# Substitutions in a minibinder against the Lj965 prophage protein

The target is the Lj965 prophage protein: MSITQEEFKYLIGLKKEFKEKDEILLGPSPMTWSRDLNSLNSKDTFIVDFYRGSIEIKKYTFNKRHRTSIVMLRYDSQGRHTNPPGTDERSFDGPHVHIYREGFDAQWAFPISELSLAEDKNMEEVLRKIFNYCNIINYPVIKRSLF

The starting binder is: DRMLRAYIRMKIREAAEFIEEYFSDDERLYREFMRELRRIERELRGGDAREVLRKLKRLAARIEAEQLARQ

The predicted pose of the binder on its target:
Amino acid sequence: MSITQEEFKYLIGLKKEFKEKDEILLGPSPMTWSRDLNSLNSKDTFIVDFYRGSIEIKKYTFNKRHRTSIVMLRYDSQGRHTNPPGTDERSFDGPHVHIYREGFDAQWAFPISELSLAEDKNMEEVLRKIFNYCNIINYPVIKRSLF
Amino acid sequence: DRMLRAYIRMKIREAAEFIEEYFSDDERLYREFMRELRRIERELRGGDAREVLRKLKRLAARIEAEQLARQ
Repeated sequence: MSITQEEFKYLIGLKKEFKEKDEILLGPSPMTWSRDLNSLNSKDTFIVDFYRGSIEIKKYTFNKRHRTSIVMLRYDSQGRHTNPPGTDERSFDGPHVHIYREGFDAQWAFPISELSLAEDKNMEEVLRKIFNYCNIINYPVIKRSLF
Repeated sequence: DRMLRAYIRMKIREAAEFIEEYFSDDERLYREFMRELRRIERELRGGDAREVLRKLKRLAARIEAEQLARQ
């Protein structure tokens, strides 16, 4: 399933809130969760996915999907990716963010500066920047736990 | 006792990463937390592992509280 660039701009701009108000957990490792988001001004729904790799690793990937299973944005804290033919074909080896583009799904990756992130950012700041980019408001406390 | 000590060493490393991640810009808190963490690491080498773990958990709670206060 694909959507137009105009529909993507509409969806990314919708005000969204977490359906459940439980704290957002960033630890202890490993941590994996999925959380539902509701639009305030429409019937659109979204999901935030958070997961870690198979060890106590520092790679974080966030997926956002409309009910039609479209990935809108995915942050990878590390890993290799090369943008496909028809794009800038830029390569990344490290943090990068995939953002939906009509005709390319979420295969077009961009520097993390697209999220107003500098290098060396903790995962809480990454989450906050992603929430801001996606117009997710009034989100619960983000809690990092060691135990 | 060997496995418990390995677990504590792992958590000490995780705590150090947490401190670096959240407090590198706050020299006072960074120095305070790292000093406490290094003291705990030293105590582990010759001390009672369960007592050291309790101390580490108390330090972790303080670190977590400061991270939450920054929100």

Every structure and effect described here comes from a computer prediction of the interface, not from measurement.

## V52T

The grip of the V52T mutant on the target is predicted to neither tighten nor loosen. Binder position 52 is in helix 3 and makes no lasting contact with the target as either valine or threonine. Swapping a methyl for a hydroxyl there seems to go unnoticed, and the starting sequence remains the working design.

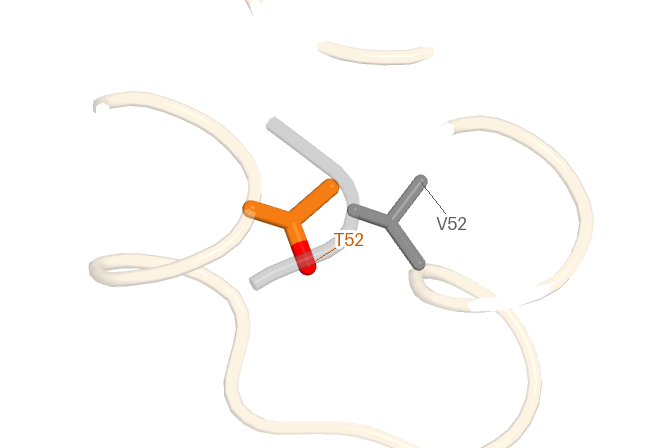
V52T, with the old side chain in gray and the new one in orange; target residues, blue in the close-ups, are too distant to appear here. Here and below, any dashes link polar atoms that lie close in one sampled model; the text counts only contacts that most of the models share.

## M10N

The binder with M10N matches the working design in predicted binding. Neither methionine nor the smaller, polar asparagine engages the target consistently from this spot in helix 1, which probably explains the indifference. M10 stays.

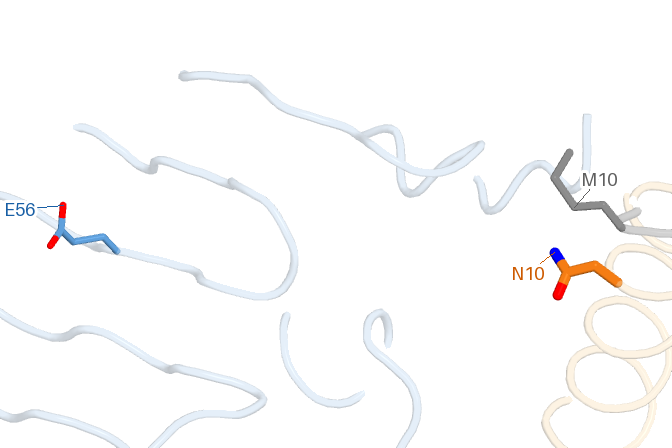
M10N, shown with target residue E56.

## E64Q

With E64Q, computed affinity trails that of the working design. Binder E64, in helix 3, rests against target S145 and hydrogen bonds to the backbone of target L146. Glutamine has nearly the same shape, but trades the carboxylate for a neutral amide, and the mutant cannot be placed reliably on the target. The substitution may disturb that backbone bond, and it is dropped.

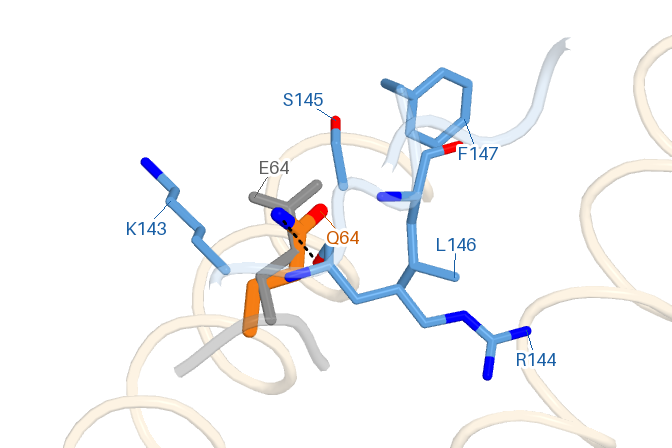
E64Q beside target residues K143 through F147.

## F18L and A60L

The modelled grip of the F18L/A60L mutant loosens sharply. In the working design, binder F18 in helix 1 lies against target R144 and L146, while binder A60 in helix 3 touches target L146 and F147. The mutant has no dependable binding pose. Losing the broad aromatic face could hurt, as could forcing a leucine into an alanine's space, but the effects cannot be separated. Neither substitution is kept.

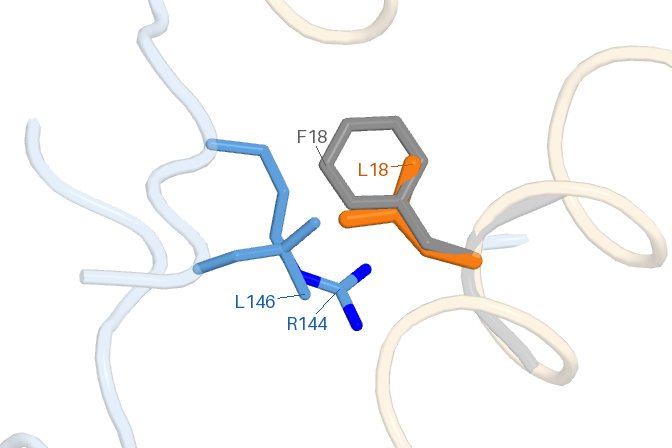
F18L laid onto the earlier design's pose, with target R144 and L146.

## E21D and Y22S

The binder with E21D and Y22S is predicted to outbind the working design by a wide margin. Both positions are in helix 1. Binder E21 touches target N122, hydrogen bonds to the backbone of target M123 and forms a salt bridge with target R144. The shorter aspartate keeps the N122 contact and the salt bridge, but gives up the backbone bond.

Binder Y22 leans on target N122, E124 and R144, whereas serine makes no sustained contact. Binder Q71 also stops packing against target I142. These losses do not explain the gain. Perhaps removing a bulky ring from this polar patch lets the helix settle better, or aspartate holds the arginine more favorably. The pair goes forward together as the new working design.

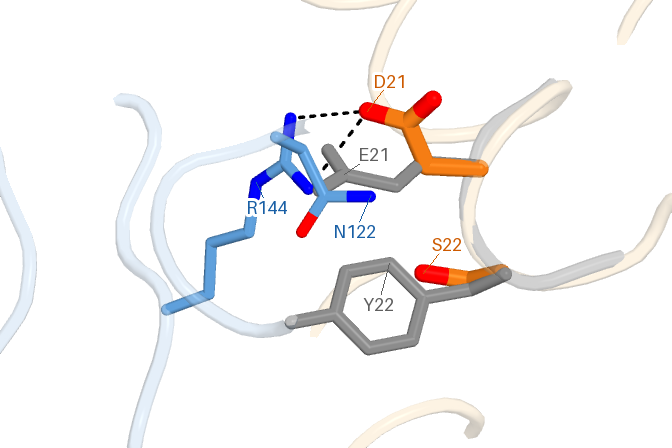
E21D and Y22S near target N122 and R144, with the old binder laid onto the new pose.

## L56K

The affinity expected with L56K falls far below that of the working design. Binder L56, in helix 3, is one of the side chains surrounding the ring of target F147. With lysine, no convincing pose emerges. A charged amine is probably costly to bury beside that nonpolar ring, so leucine stays.

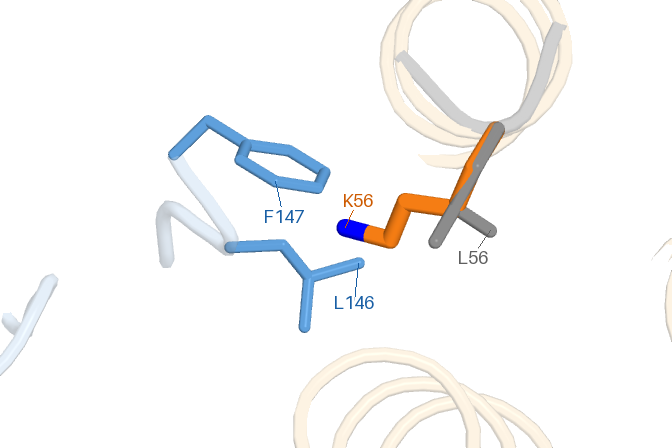
L56K laid onto the earlier design's pose, with target L146 and F147.

## E64A

The E64A mutant's predicted hold on the target weakens greatly. Alanine has neither the reach of binder E64 toward target S145 nor a side-chain group that can hydrogen bond to the backbone of target L146, and the placement of the binder becomes uncertain. Together with E64Q, this suggests that position 64 needs a well-placed polar group. The working design is unchanged.

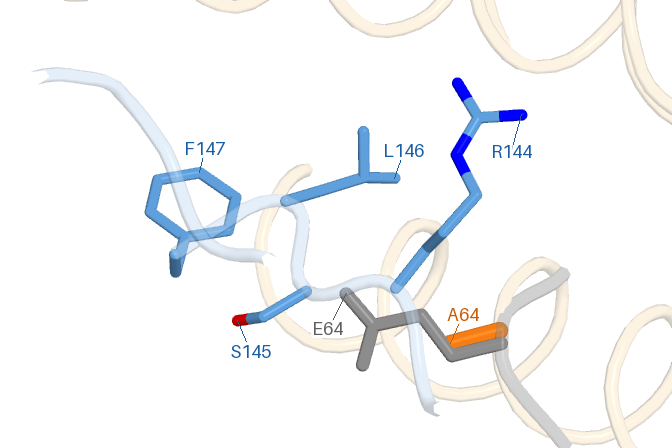
E64A alongside target R144, S145, L146 and F147.

## Y7E and Q67E

The binder with Y7E and Q67E badly underperforms the working design in the predictions. Binder Y7, in helix 1, sits against target F147. Binder Q67, in helix 3, hydrogen bonds to target E124 and to the backbone of target I142. The mutant's pose is too uncertain to read contacts from.

Either substitution could be responsible. Y7E replaces an aromatic partner for F147 with a charge, while Q67E removes a hydrogen bond donor and puts an acid near the target's own glutamate. Both are discarded.

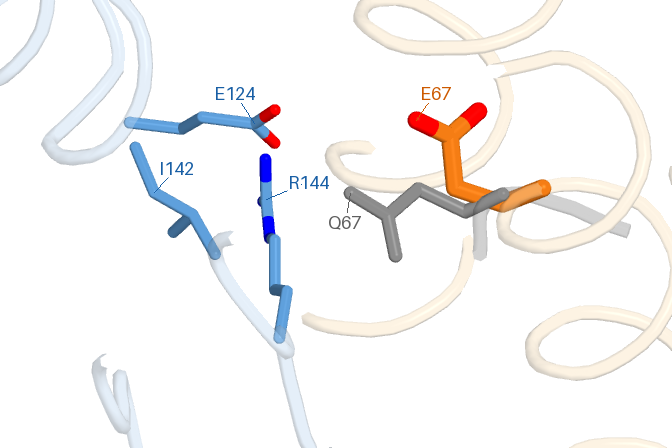
Q67E laid onto the earlier design's pose, with target E124, I142 and R144.

## L68V

The predicted affinity with L68V exceeds that of the working design. Binder L68, late in helix 3, touches target K143 in the starting complex, but in the working design it only grazes target E23 and V141. Valine nestles against target V141 and K143, and over in helix 1, binder A15 gains contact with target L146.

The compact, branched side chain seems to fit the surface offered by V141 and the aliphatic stem of K143 better than leucine does. L68V joins the working design.

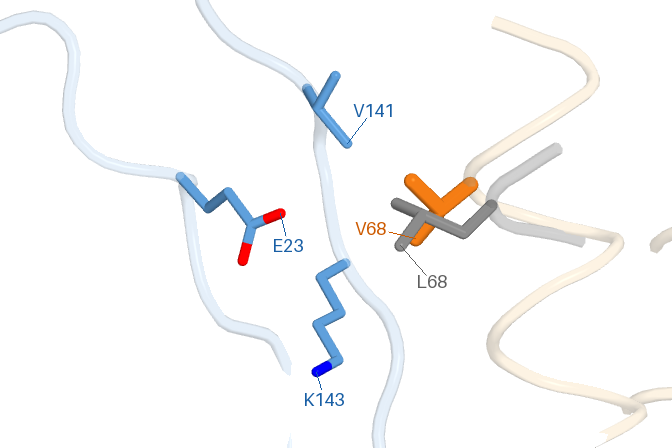
L68V with target E23, V141 and K143.

## K11R and Q67T

The K11R/Q67T mutant is computed to grip the target much more loosely. Binder K11, in helix 1, lies along target F147 and hydrogen bonds to the backbone of target L146. Binder Q67 supplies the bonds to target E124 and the I142 backbone. The mutant yields no trustworthy pose.

Arginine keeps the charge but has a larger, flatter tip, and threonine may be too short to reach glutamine's partners. Either could account for the drop, and neither is retained.

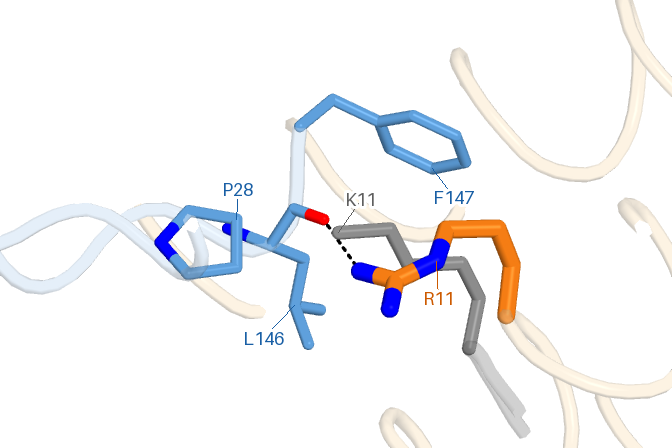
K11R near target P28, L146 and F147.

## A60V

The binder with A60V underperforms the working design in modelled binding. Valine touches the same target residues as alanine, L146 and F147, while binder A15 loses its contact with L146. The extra methyl groups gain no new partner and may hold the target slightly away from the helices. That would fit the earlier mutant containing A60L, although F18L clouds that comparison. A60 stays.

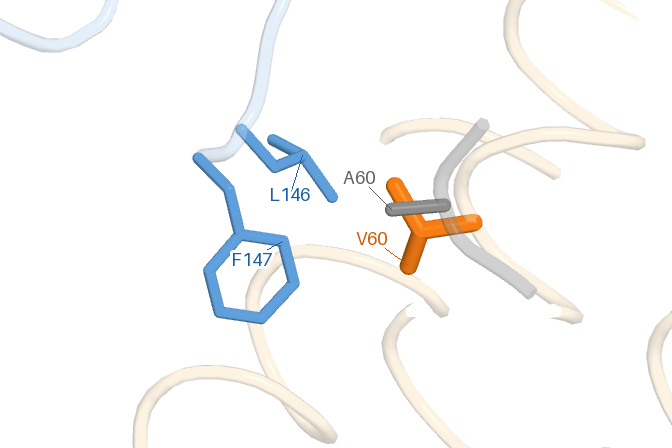
A60V against target L146 and F147.

## E64T

E64T gives a computed affinity above that of the working design. The contacts of binder position 64 shift along the target chain: glutamate meets S145 and the backbone of L146, whereas threonine packs against K143 and hydrogen bonds to the backbone of R144. Binder Q67 also comes to rest against target R144, while binder A15 slips away from target L146.

So the negative charge is dispensable here. A short side chain with a hydroxyl plausibly lets helix 3 sit close to the target strand while still bonding to its backbone, something alanine cannot offer. E64T is carried forward.

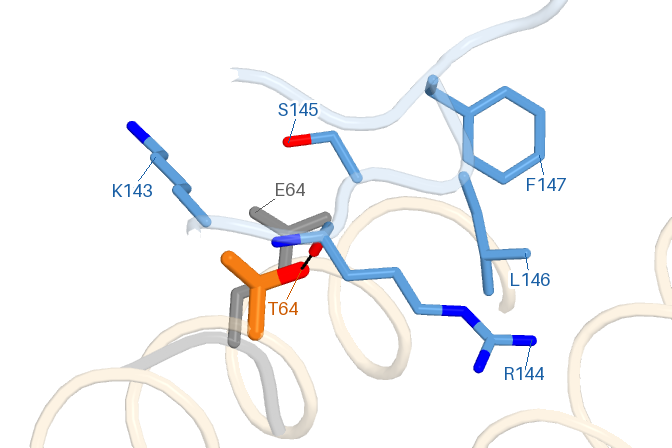
E64T beside target residues K143 through F147.

## E17R and L56M

The predicted grip of the E17R/L56M mutant loosens. Binder E17, in helix 1, only brushes target R144, and arginine makes no stable contact. Methionine at binder position 56 still meets target F147. Elsewhere, binder D21 gains a hydrogen bond to target N122 and binder S22 gains one to target R144, while binder Q67 loses its bond to target E124.

A positive charge near R144 may be unfavorable, or flexible methionine may fit F147 less snugly than leucine. The contacts do not settle it, and both substitutions are left behind.

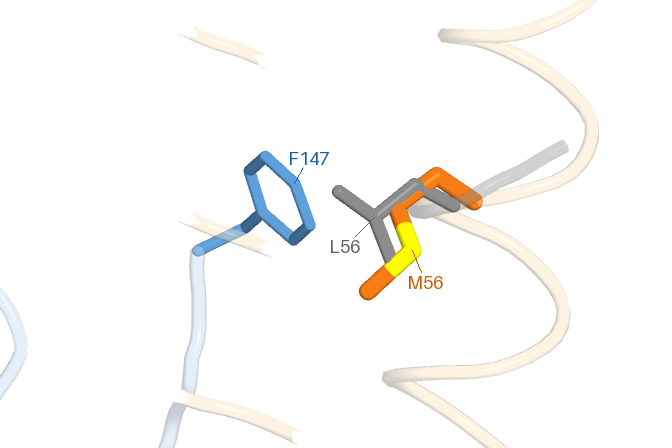
L56M next to target F147.

## L53W

The binder with L53W is expected to fall well short of the working design. Binder L53, in helix 3, is another neighbor of target F147, and with tryptophan the complex has no well-defined pose. The large indole probably takes up room that the target's ring needs, so being hydrophobic does not appear to be enough. L53 stays.

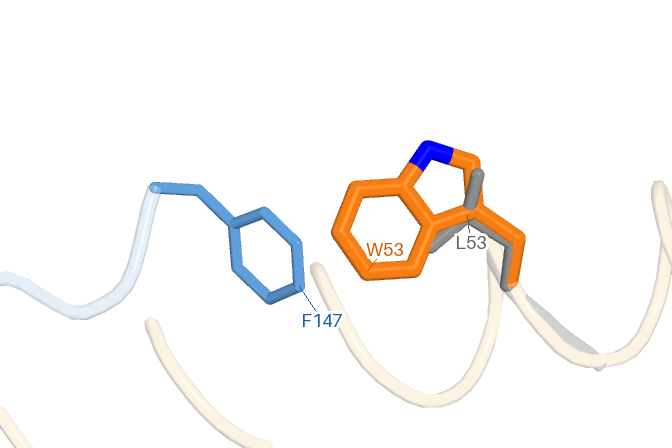
L53W laid onto the earlier design's pose, with target F147.

## D21Y

Modelled affinity with D21Y lags far behind that of the working design. Binder D21 touches target N122 and R144 and forms a salt bridge with the arginine. Tyrosine cannot make that bridge, and it brings a large ring into a polar patch. Both changes may contribute, though the mutant's pose is too unsure to show how. Aspartate is retained.

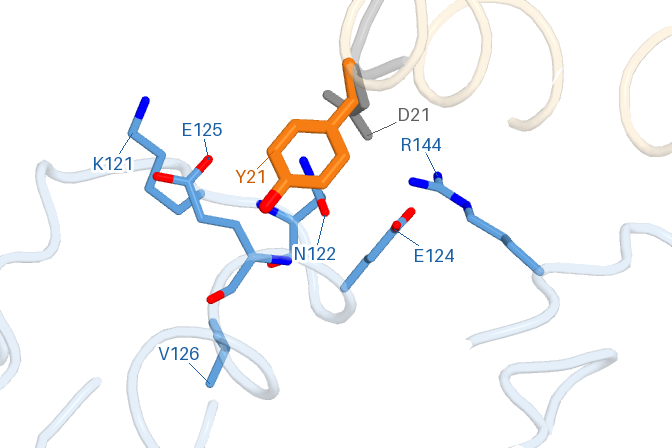
D21Y laid onto the earlier design's pose, among target K121, N122, E124, E125, V126 and R144.

## A15I

The A15I mutant's hold on the target is predicted to slacken considerably. Binder A15, in helix 1, just skims target L146. Isoleucine presses against both L146 and F147, but binder D21 loses its contact with target N122. As at position 60, the added bulk may prop the partners apart, costing more than the new hydrophobic contact returns. The working design keeps alanine.

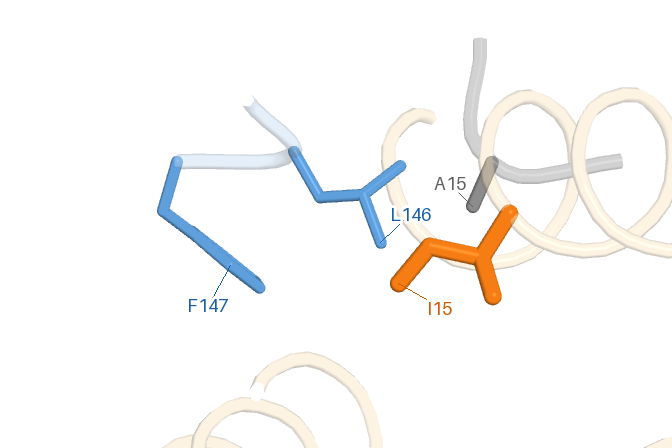
A15I with target L146 and F147.

## A15T and D21E

The binder with A15T and D21E does far worse than the working design in computed binding. Threonine at binder position 15 makes fuller contact with target L146 than alanine does. Glutamate at binder position 21 keeps the salt bridge to target R144 and adds a hydrogen bond to target N122, though it no longer packs against the arginine.

The contacts alone hardly account for so large a drop. Crowding at 15 would agree with A15I, and a preference for the shorter acid would agree with E21D/Y22S, but neither is isolated here. The pair is not adopted.

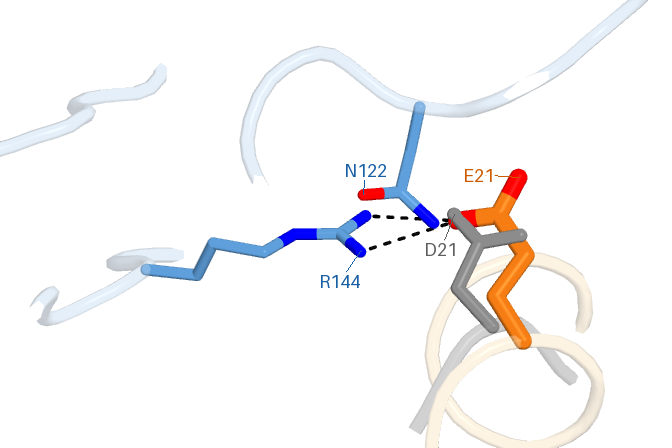
D21E with target N122 and R144.

## T64Q

The affinity predicted for T64Q trails that of the working design by a long way. Glutamine preserves binder T64's contact with target K143 and its bond to the R144 backbone, and adds a hydrogen bond to target S145. Binder D21 gains a bond to target N122 as well, while binder Q67 stops packing against target R144.

Extra hydrogen bonds evidently do not guarantee a better prediction. Glutamine has now fared worse than both glutamate and threonine here, perhaps because its long, neutral side chain spaces the helix poorly against the strand. T64 stays.

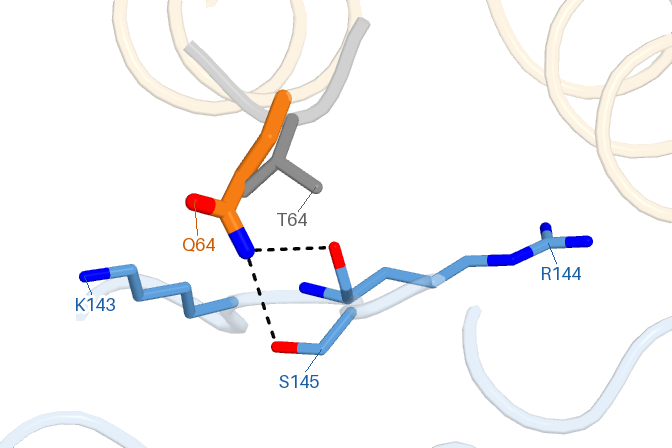
T64Q beside target K143, R144 and S145.

## E14D and F18M

The modelled grip of the E14D/F18M mutant is about the same as the working design's. Binder position 14, in helix 1, hardly reaches target L146 with either acid. Methionine at binder position 18 covers target R144 and L146, as phenylalanine does, so an aromatic ring seems not to be essential. Binder D21 gains a hydrogen bond to target N122, and binder Q67 loses its bond to target E124. With no clear advantage, the pair is not kept.

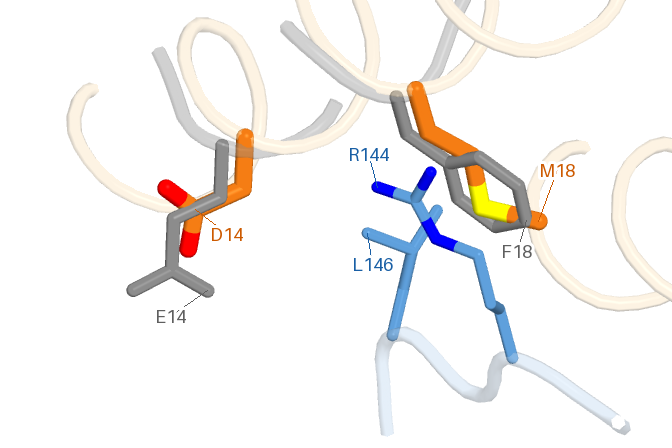
F18M and E14D near target R144 and L146.

## The final design

The best design overall carries E21D, Y22S, E64T and L68V. It has a confidently modelled interface and is predicted to bind far better than the starting binder.

Its sequence is: DRMLRAYIRMKIREAAEFIEDSFSDDERLYREFMRELRRIERELRGGDAREVLRKLKRLAARITAEQVARQ

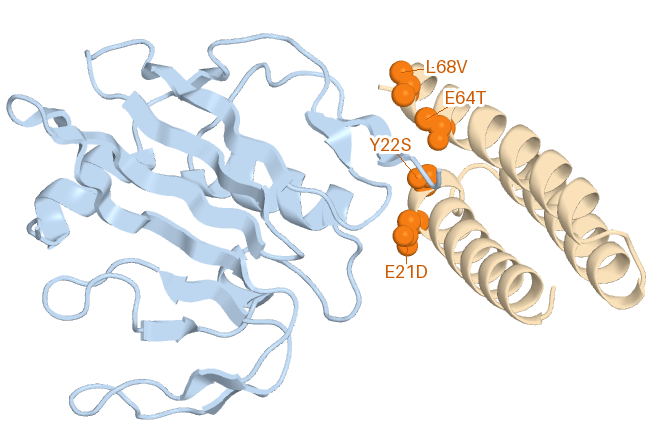
The whole final complex, with the target in pale blue, the binder in pale orange and the side chains that differ from the start as orange spheres.

## What this target wants from a binder

The predictions favor a binder that cradles the target's C-terminal stretch, V141 through F147, between helices 1 and 3. Target F147 is surrounded by binder Y7, K11, L53, L56, K57 and A60, while target L146 meets binder F18 and A60 and bonds through its backbone to binder K11. This site prefers medium-sized hydrophobic side chains at 53 and 56, alanine at 15 and 60, and a sizeable nonpolar residue at 18.

Around target R144 and N122, the predictions favor aspartate at binder position 21 paired with a small serine at 22. Along the target strand, they favor threonine at binder position 64 for its backbone bond and compact valine at 68 against target V141 and K143. Binder Q67 bonds to target E124 and the strand's backbone, and both mutants that replace it fare poorly, though each carries a second substitution. Binder Q71 adds bonds to target R128 and the I142 backbone. Binder positions 10 and 52 tolerate the polar substitutions tried.

The predictions argue against a charge at binder position 56, extra bulk at 15, 53 or 60, tyrosine in place of the acid at 21, and alanine or glutamine at 64. On this target, a close fit from short side chains tends to be favored over added contacts from larger ones.